User: The target is RNA 3'-terminal-phosphate cyclase (ATP), possibly just one domain of it.
Target sequence: MLIIDGSYGEGGGQIVRTAVSLSALTKIPVKIINIRSKRKNPGIRAQHLNAIKAVADLCNAKVKNLIMGSEQIEFIPDEISDRKIFIDIETAGSISLVLQALFIASIFNNVEVEIKGGSQQLRFSIKKCIILNCYG
Starting minibinder: NDKKLRLSKKEARSMIGNLMEMFKDSALAIFFLEGMEKKLLRDGVVSQTEAGEIWIKALEKVKAQ

Predicted starting complex, target first:
């Protein structure tokens, strides 16, 4: 299990999303500590929660301590297979962050993803991960 | 089962360039994507195992900053 200090660099949420996506991509389990520990509101926020849940759904991961405000999580990925995934995150505000996480996590697979957030709906193929379809 | 990503040089530059723009504020992602691009431009292929090795090296670079 790889230990990742979430305070590396600027200690933002991007290292958490990146680490989870790379964990899913490589099938290397991670423990992420000090999540946003230096921020005014430390730990996991809604945008991080949405992205981590999406990646966990994609790879059937077991995730420990995945709750709002958590300053550490364990992410234990399982297999990603070629398939279709539908994700509804209820708001458009997190949609780009969820996409970022899914693009990296799915590099080795044929995955079609439909994401709904508020009035926006996106469909893409991971094999063509640079092709973005947006339906309002 | 060690999955492989096989891309032409043009495809690798396009995919990696787009991902780097998306992740421009993440040093970990940038270091990882640089390693992936180097491997793909050199060999035209990267395995899932090799991606894991590239990730570990990227993490070492982040720690050294």
């Amino acid at each position: 299990m790889l230990i990742i200090d979430g305070s590396y660099g600027e200690g933002g949420g991007q290292i958490v999303r990146t680490a989870v996506s790379l964990s899913a991509l490589t099938k290397i389990p991670v423990k992420i500590i000090n999540i946003r520990s230096k921020r005014k509101n430390p730990g996991i926020r809604a945008q991080h929660l949405n992205a981590i849940k999406a990646v966990a759904d994609l790879c059937n991961a077991k995730v420990k301590n995945l709750i709002m405000g958590s300053e550490q999580i364990e992410f234990i990925p399982d297999e990603i297979s070629d398939r279709k995934i539908f994700i509804d995150i209820e708001t458009a505000g997190s949609i780009s962050l969820v996409l970022q996480a899914l693009f990296i996590a799915s590099i080795f697979n044929n995955v079609e993803v439909e994401i709904k957030g508020g009035s926006q709906q996106l469909r893409f193929s991971i094999k063509k991960c640079i092709i973005l379809n947006c339906y309002g | 089962n060690d999955k492989k990503l096989r891309l032409s040089k043009k495809e690798a530059r396009s995919m990696i360039g787009n991902l780097m723009e998306m992740f421009k504020d993440s040093a970990l992602a940038i270091f990882f994507l640089e390693g992936m691009e180097k491997k793909l431009l050199r060999d035209g292929v990267v395995s899932q195992t090799e991606a894991g090795e590239i990730w570990i090296k990227a993490l070492e670079k982040v720690k050294a900053q």
What is the site like?

Expert: It is a largely hydrophobic surface of helices, strands and loops. The target's helices supply T18, L22, L25, Q100, F103 and I104, its strands L2, I4 and V30, and its loops Y8 and F108. All structures and outcomes here are computed, not measured.

User: After K to P at position 9 and F to N at position 23, how well does this binder bind?

Expert: Probably better than before, so this candidate becomes the parent sequence. Binder position 9 has no steady contact either way. The binder's F23 lay against target Q100 and I104, which N23 only grazes. Meanwhile binder D25 gains a salt bridge to target R17, binder L19 meets target F103, and binder Q48 meets target T26. Neither mutation can be credited alone.

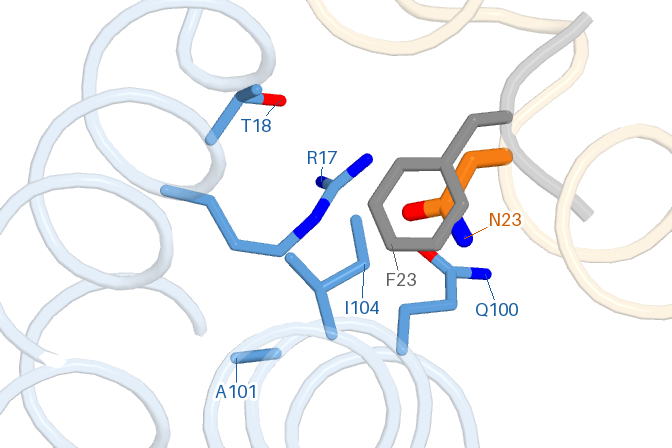
F to N at position 23 near target R17, Q100 and I104, with the old side chain gray, the new one orange and target residues blue. The close-ups each come from a single predicted structure, whose polar contacts are dashed; the text follows the consensus of the predictions, so the two can differ.

User: If I introduce L to Y at position 19 and A to M at position 29, does binding go down?

Expert: Yes, it is predicted to drop sharply. Binder position 19 trades target F103 and I107 for I104, and M29 presses on target T18, which alanine only brushed. The binder shifts and its D25 loses its bonds to target Q14 and R17, suggesting too much added bulk.

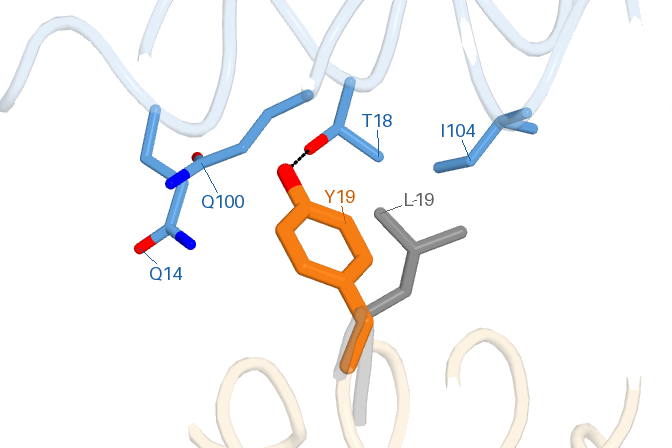
L to Y at position 19 near target Q100 and I104, with the old binder laid onto the new pose.

User: Give a verdict on K to R at position 3 and L to M at position 59: tighter, looser or the same?

Expert: Predicted to be about the same, so the parent stays. Binder R3 gives up lysine's hydrogen bonds to target I80 and N109 but forms a salt bridge with target D82. Binder M59 keeps target I4 and loses L2. The gains and losses may cancel.

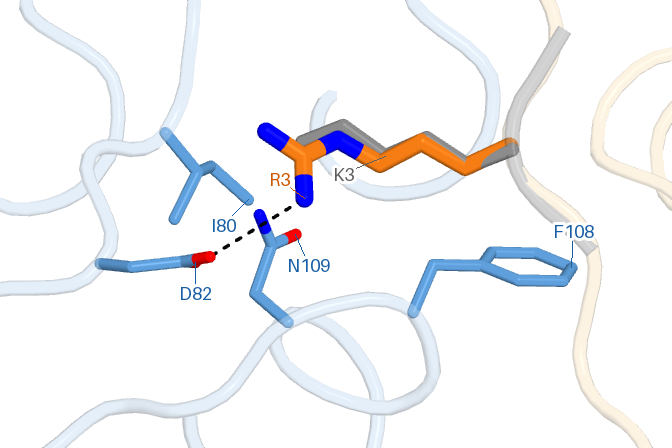
K to R at position 3 near target I80, D82, F108 and N109.

User: How does N to F at position 18 with Q to H at position 48 compare with the parent sequence?

Expert: It probably underperforms the parent. Binder F18 gains packing on target F103 and N133. Binder H48 keeps the hydrogen bond to the target's L25 backbone but loses T26 and K27, so a rigid ring may fit this spot less well than flexible glutamine.

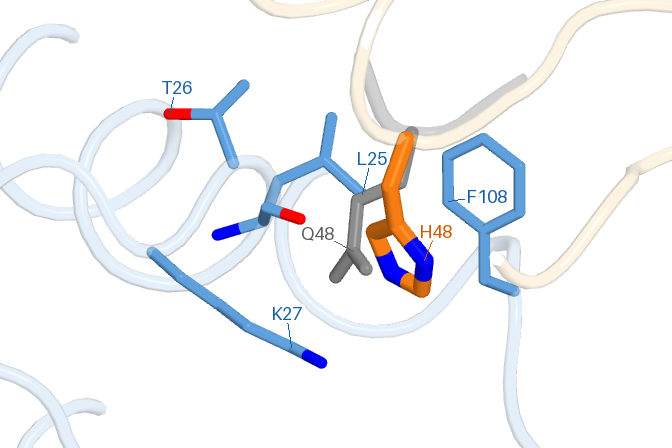
Q to H at position 48 near target L25, T26, K27 and F108.

User: How well does it bind after A to H at position 29 and L to M at position 59?

Expert: Probably far less well. Binder M59 retains target L2 and I4, while H29 leans on target I104 and binder D25 again loses target Q14 and R17. Since M59 was tolerated earlier, the likelier cause is crowding at position 29.

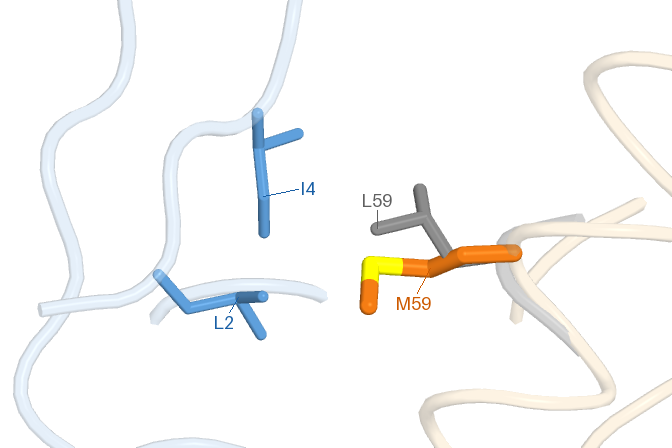
L to M at position 59 near target L2 and I4.

User: Does binding go down with N to L at position 23 and G to D at position 52?

Expert: Yes, the predicted drop is large, and no reliable placement emerges. Binder position 23 has already held a big hydrophobic residue, so I suspect D52. The glycine there sits close to target T26 and I28, where a charged side chain may find neither room nor a partner.

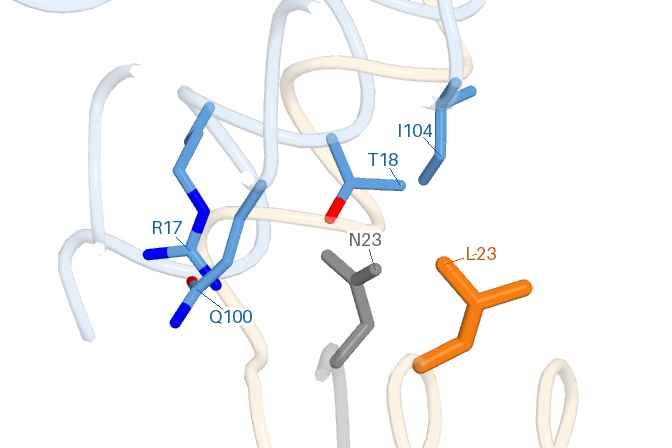
N to L at position 23 near target R17, Q100 and I104, with the candidate laid onto the earlier pose.

User: What is the verdict on L to V at position 28 and F to V at position 32?

Expert: Much looser, by prediction. Binder L28 covered target T18 and L22, and binder F32 covered L22 and L25. In a shifted pose, V28 meets target Q14 and I15, while V32 meets T18, A19 and L22. Valine seems too short to preserve the original fit, and it also suits a helix less well.

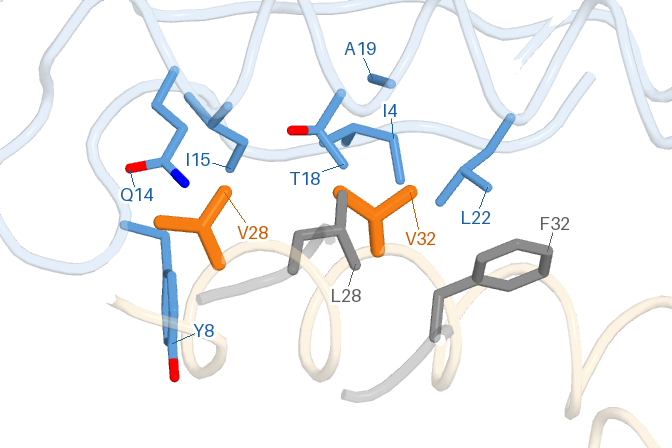
L to V at position 28 and F to V at position 32 near target Q14, I15, T18, A19 and L22.

User: Evaluate S to V at position 47 with Q to L at position 48.

Expert: It probably falls far below the parent, with no trustworthy docked arrangement. Binder S47 hardly reached target F108, but Q48 bonded to the target's L25 backbone and rested on T26, K27 and F108. Leucine's side chain cannot make that hydrogen bond, which may explain the loss.

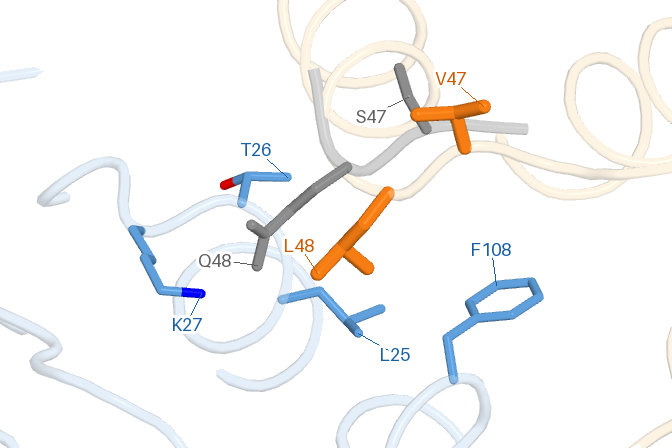
Q to L at position 48 and S to V at position 47 near target L25, T26, K27 and F108.

User: After K to A at position 4 and K to R at position 63, how well does it bind?

Expert: Probably about as well as before, and the parent is kept. Binder position 4 only skims the target either way. Binder R63 lies against target Y8 as lysine did, both offering a long aliphatic stem to the ring.

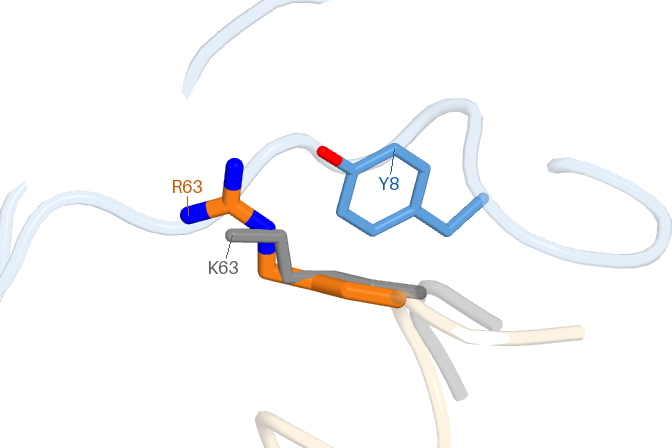
K to R at position 63 near target Y8.

User: If I introduce N to M at position 1 and N to H at position 23, does binding go down?

Expert: No, it is expected to hold steady. Binder position 1 loses only a faint touch on target K27. Binder H23 packs against target Q100 and I104 and bonds to the Q100 backbone, perhaps offsetting the lost salt bridge between binder D25 and target R17.

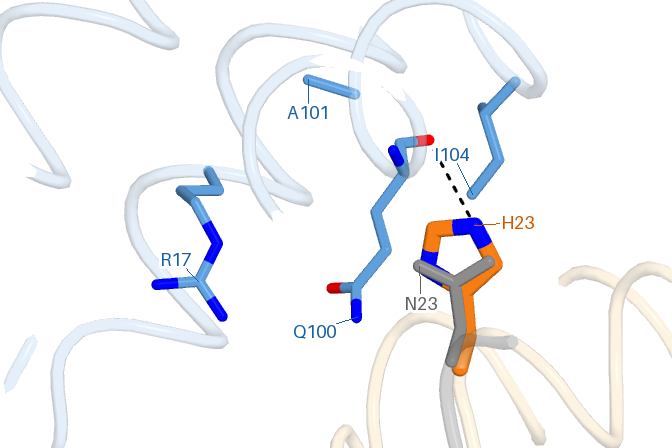
N to H at position 23 near target R17, Q100 and I104.

User: Tighter, looser or the same with A to M at position 51 and K to L at position 63?

Expert: About the same in the prediction. Binder M51 keeps target F108 and adds L25, without evident benefit. Binder L63 still rests on target Y8, so that contact seems not to need a charge.

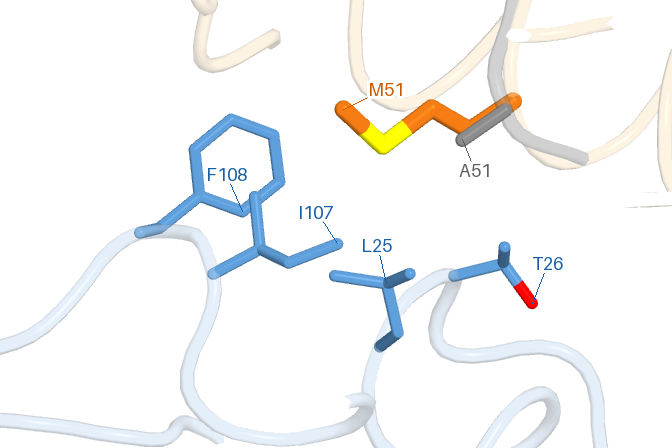
A to M at position 51 near target L25 and F108.

User: Compare M to K at position 20 plus N to F at position 23 with the parent sequence.

Expert: It probably matches the parent. Binder position 20 has no steady contact either way. Binder F23 returns to target Q100 and I104, while binder L19 loses target F103 and binder D25 loses target Q14 and R17. This casts doubt on N23 as the sole source of the first gain.

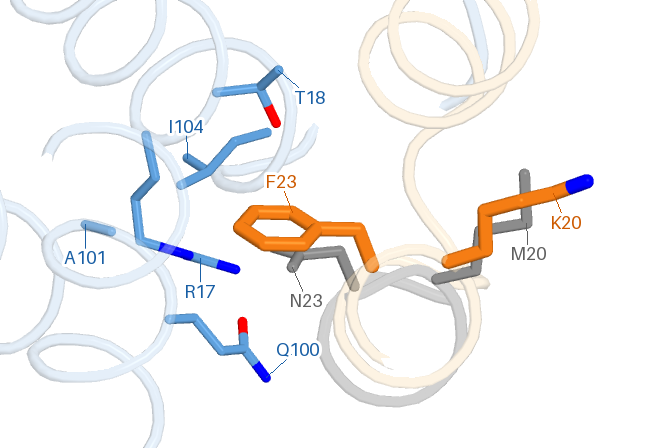
N to F at position 23 and M to K at position 20, with target R17, Q100 and I104.

User: How well does it bind after P to K at position 9 and E to L at position 37?

Expert: Probably far less well, and the binder can no longer be placed with confidence. Neither position had a steady target contact, so contacts don't explain this. An effect on the binder's own fold is possible.

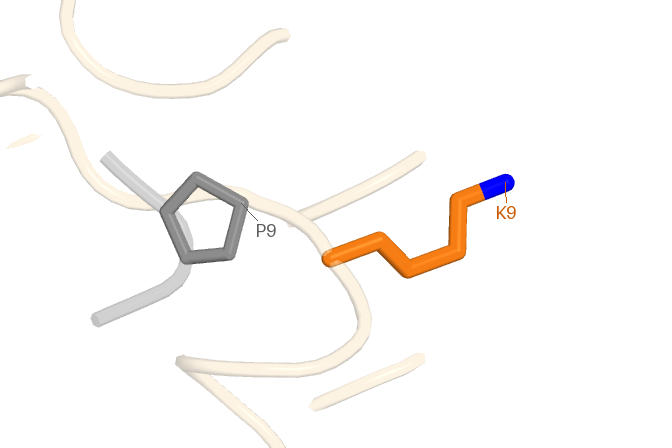
P to K at position 9, with the candidate laid onto the earlier pose and no target residue close enough to draw.

User: Does binding go down if I introduce A to P at position 27 and W to F at position 55?

Expert: No, it is predicted to go up, and this becomes the parent sequence. Binder F55 keeps tryptophan's contacts with target L2, I4, L22, T26 and V30, but drops A19, S23 and I28. Binder P27 loses alanine's faint touch on target E10. The smaller ring may sit more comfortably in this hydrophobic patch, or proline may steady the start of the binder's second helix.

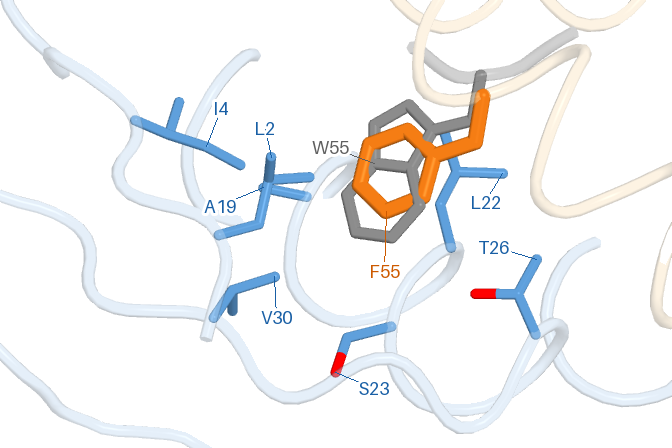
W to F at position 55 near target L2, I4, L22, T26 and V30.

User: Give a verdict on Q to F at position 48 and F to L at position 55.

Expert: Predicted to be much looser. Binder F48 packs against target L25 but loses the hydrogen bond to its backbone, and binder L55 no longer reaches target I4 or V30. Binder K3 also loses its links to target E79 and I80. Either mutation could be responsible.

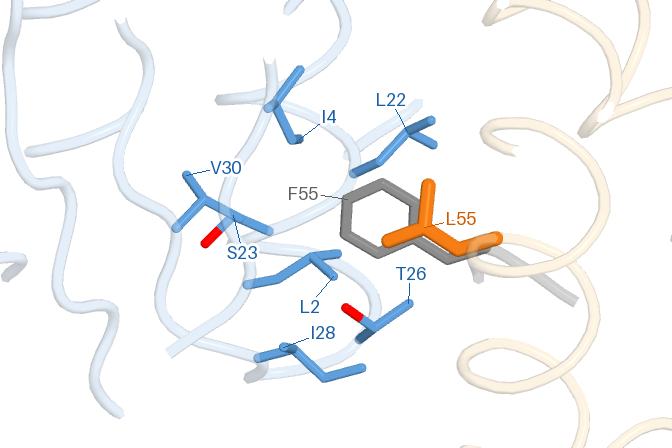
F to L at position 55 near target L2, I4, L22 and V30.

User: How does M to I at position 22 with N to S at position 23 compare with the parent?

Expert: It probably performs alike, so the parent stays. Binder I22 preserves methionine's packing on target Q100 and F103, along with the backbone hydrogen bond to Q100. Binder S23, like asparagine, scarcely meets the target.

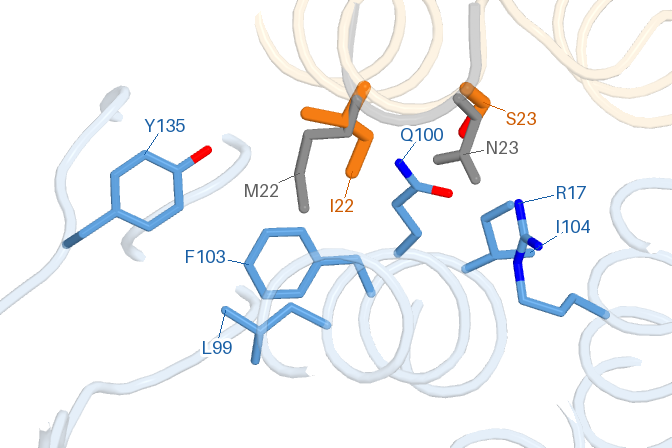
M to I at position 22 and N to S at position 23 near target Q100, F103 and I104.

User: After G to S at position 17 and N to E at position 23, how well does it bind?

Expert: Probably about as well as before. Binder position 17 stays clear of the target. Binder E23 forms a salt bridge with target R17, but binder L19 loses target F103, and no net gain appears.

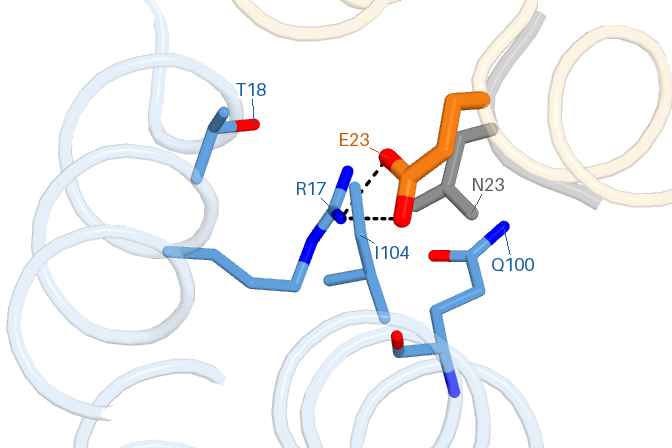
N to E at position 23 near target R17, Q100 and I104.

User: Which design comes out best overall?

Expert: The one carrying K to P at position 9, F to N at position 23, A to P at position 27 and W to F at position 55. It is predicted to bind far better than the start, with a confidently modelled interface.
Final sequence: NDKKLRLSPKEARSMIGNLMEMNKDSPLAIFFLEGMEKKLLRDGVVSQTEAGEIFIKALEKVKAQ

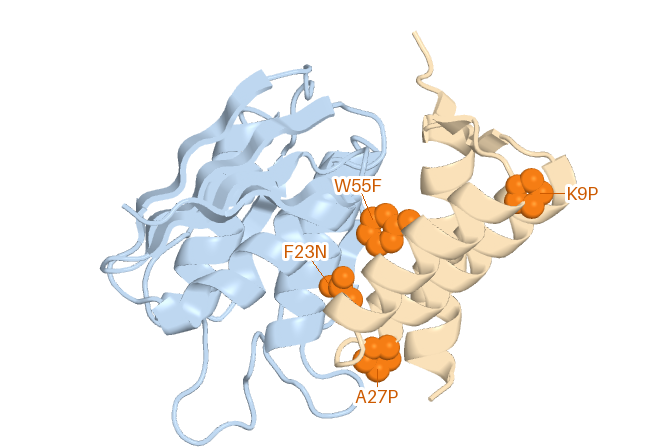
The final complex, with the target pale blue, the binder pale orange and side chains that differ from the start as orange spheres.

User: What does this target want from a binder?

Expert: The predictions favor a close hydrophobic fit, though the mutations came in pairs, so individual roles are inferred. They favor binder F55 on the target patch of L2, I4, L22 and V30, with binder L28 and F32 covering target T18, L22 and L25. Binder L19 and either methionine or isoleucine at position 22 suit target F103.

Among polar contacts, they favor binder Q48 bonding to the target's L25 backbone, and a basic residue at binder position 3 beside the target's E79 to D82 stretch. The salt bridge from binder D25 to target R17 can be lost without clear cost. Binder positions 23 and 63 accept varied side chains, and both best-so-far gains include a proline, at 9 and at 27.

The predictions argue against bulk at binder position 29, aspartate at 52, valines at 28 and 32, replacing Q48, and shrinking position 55 to leucine.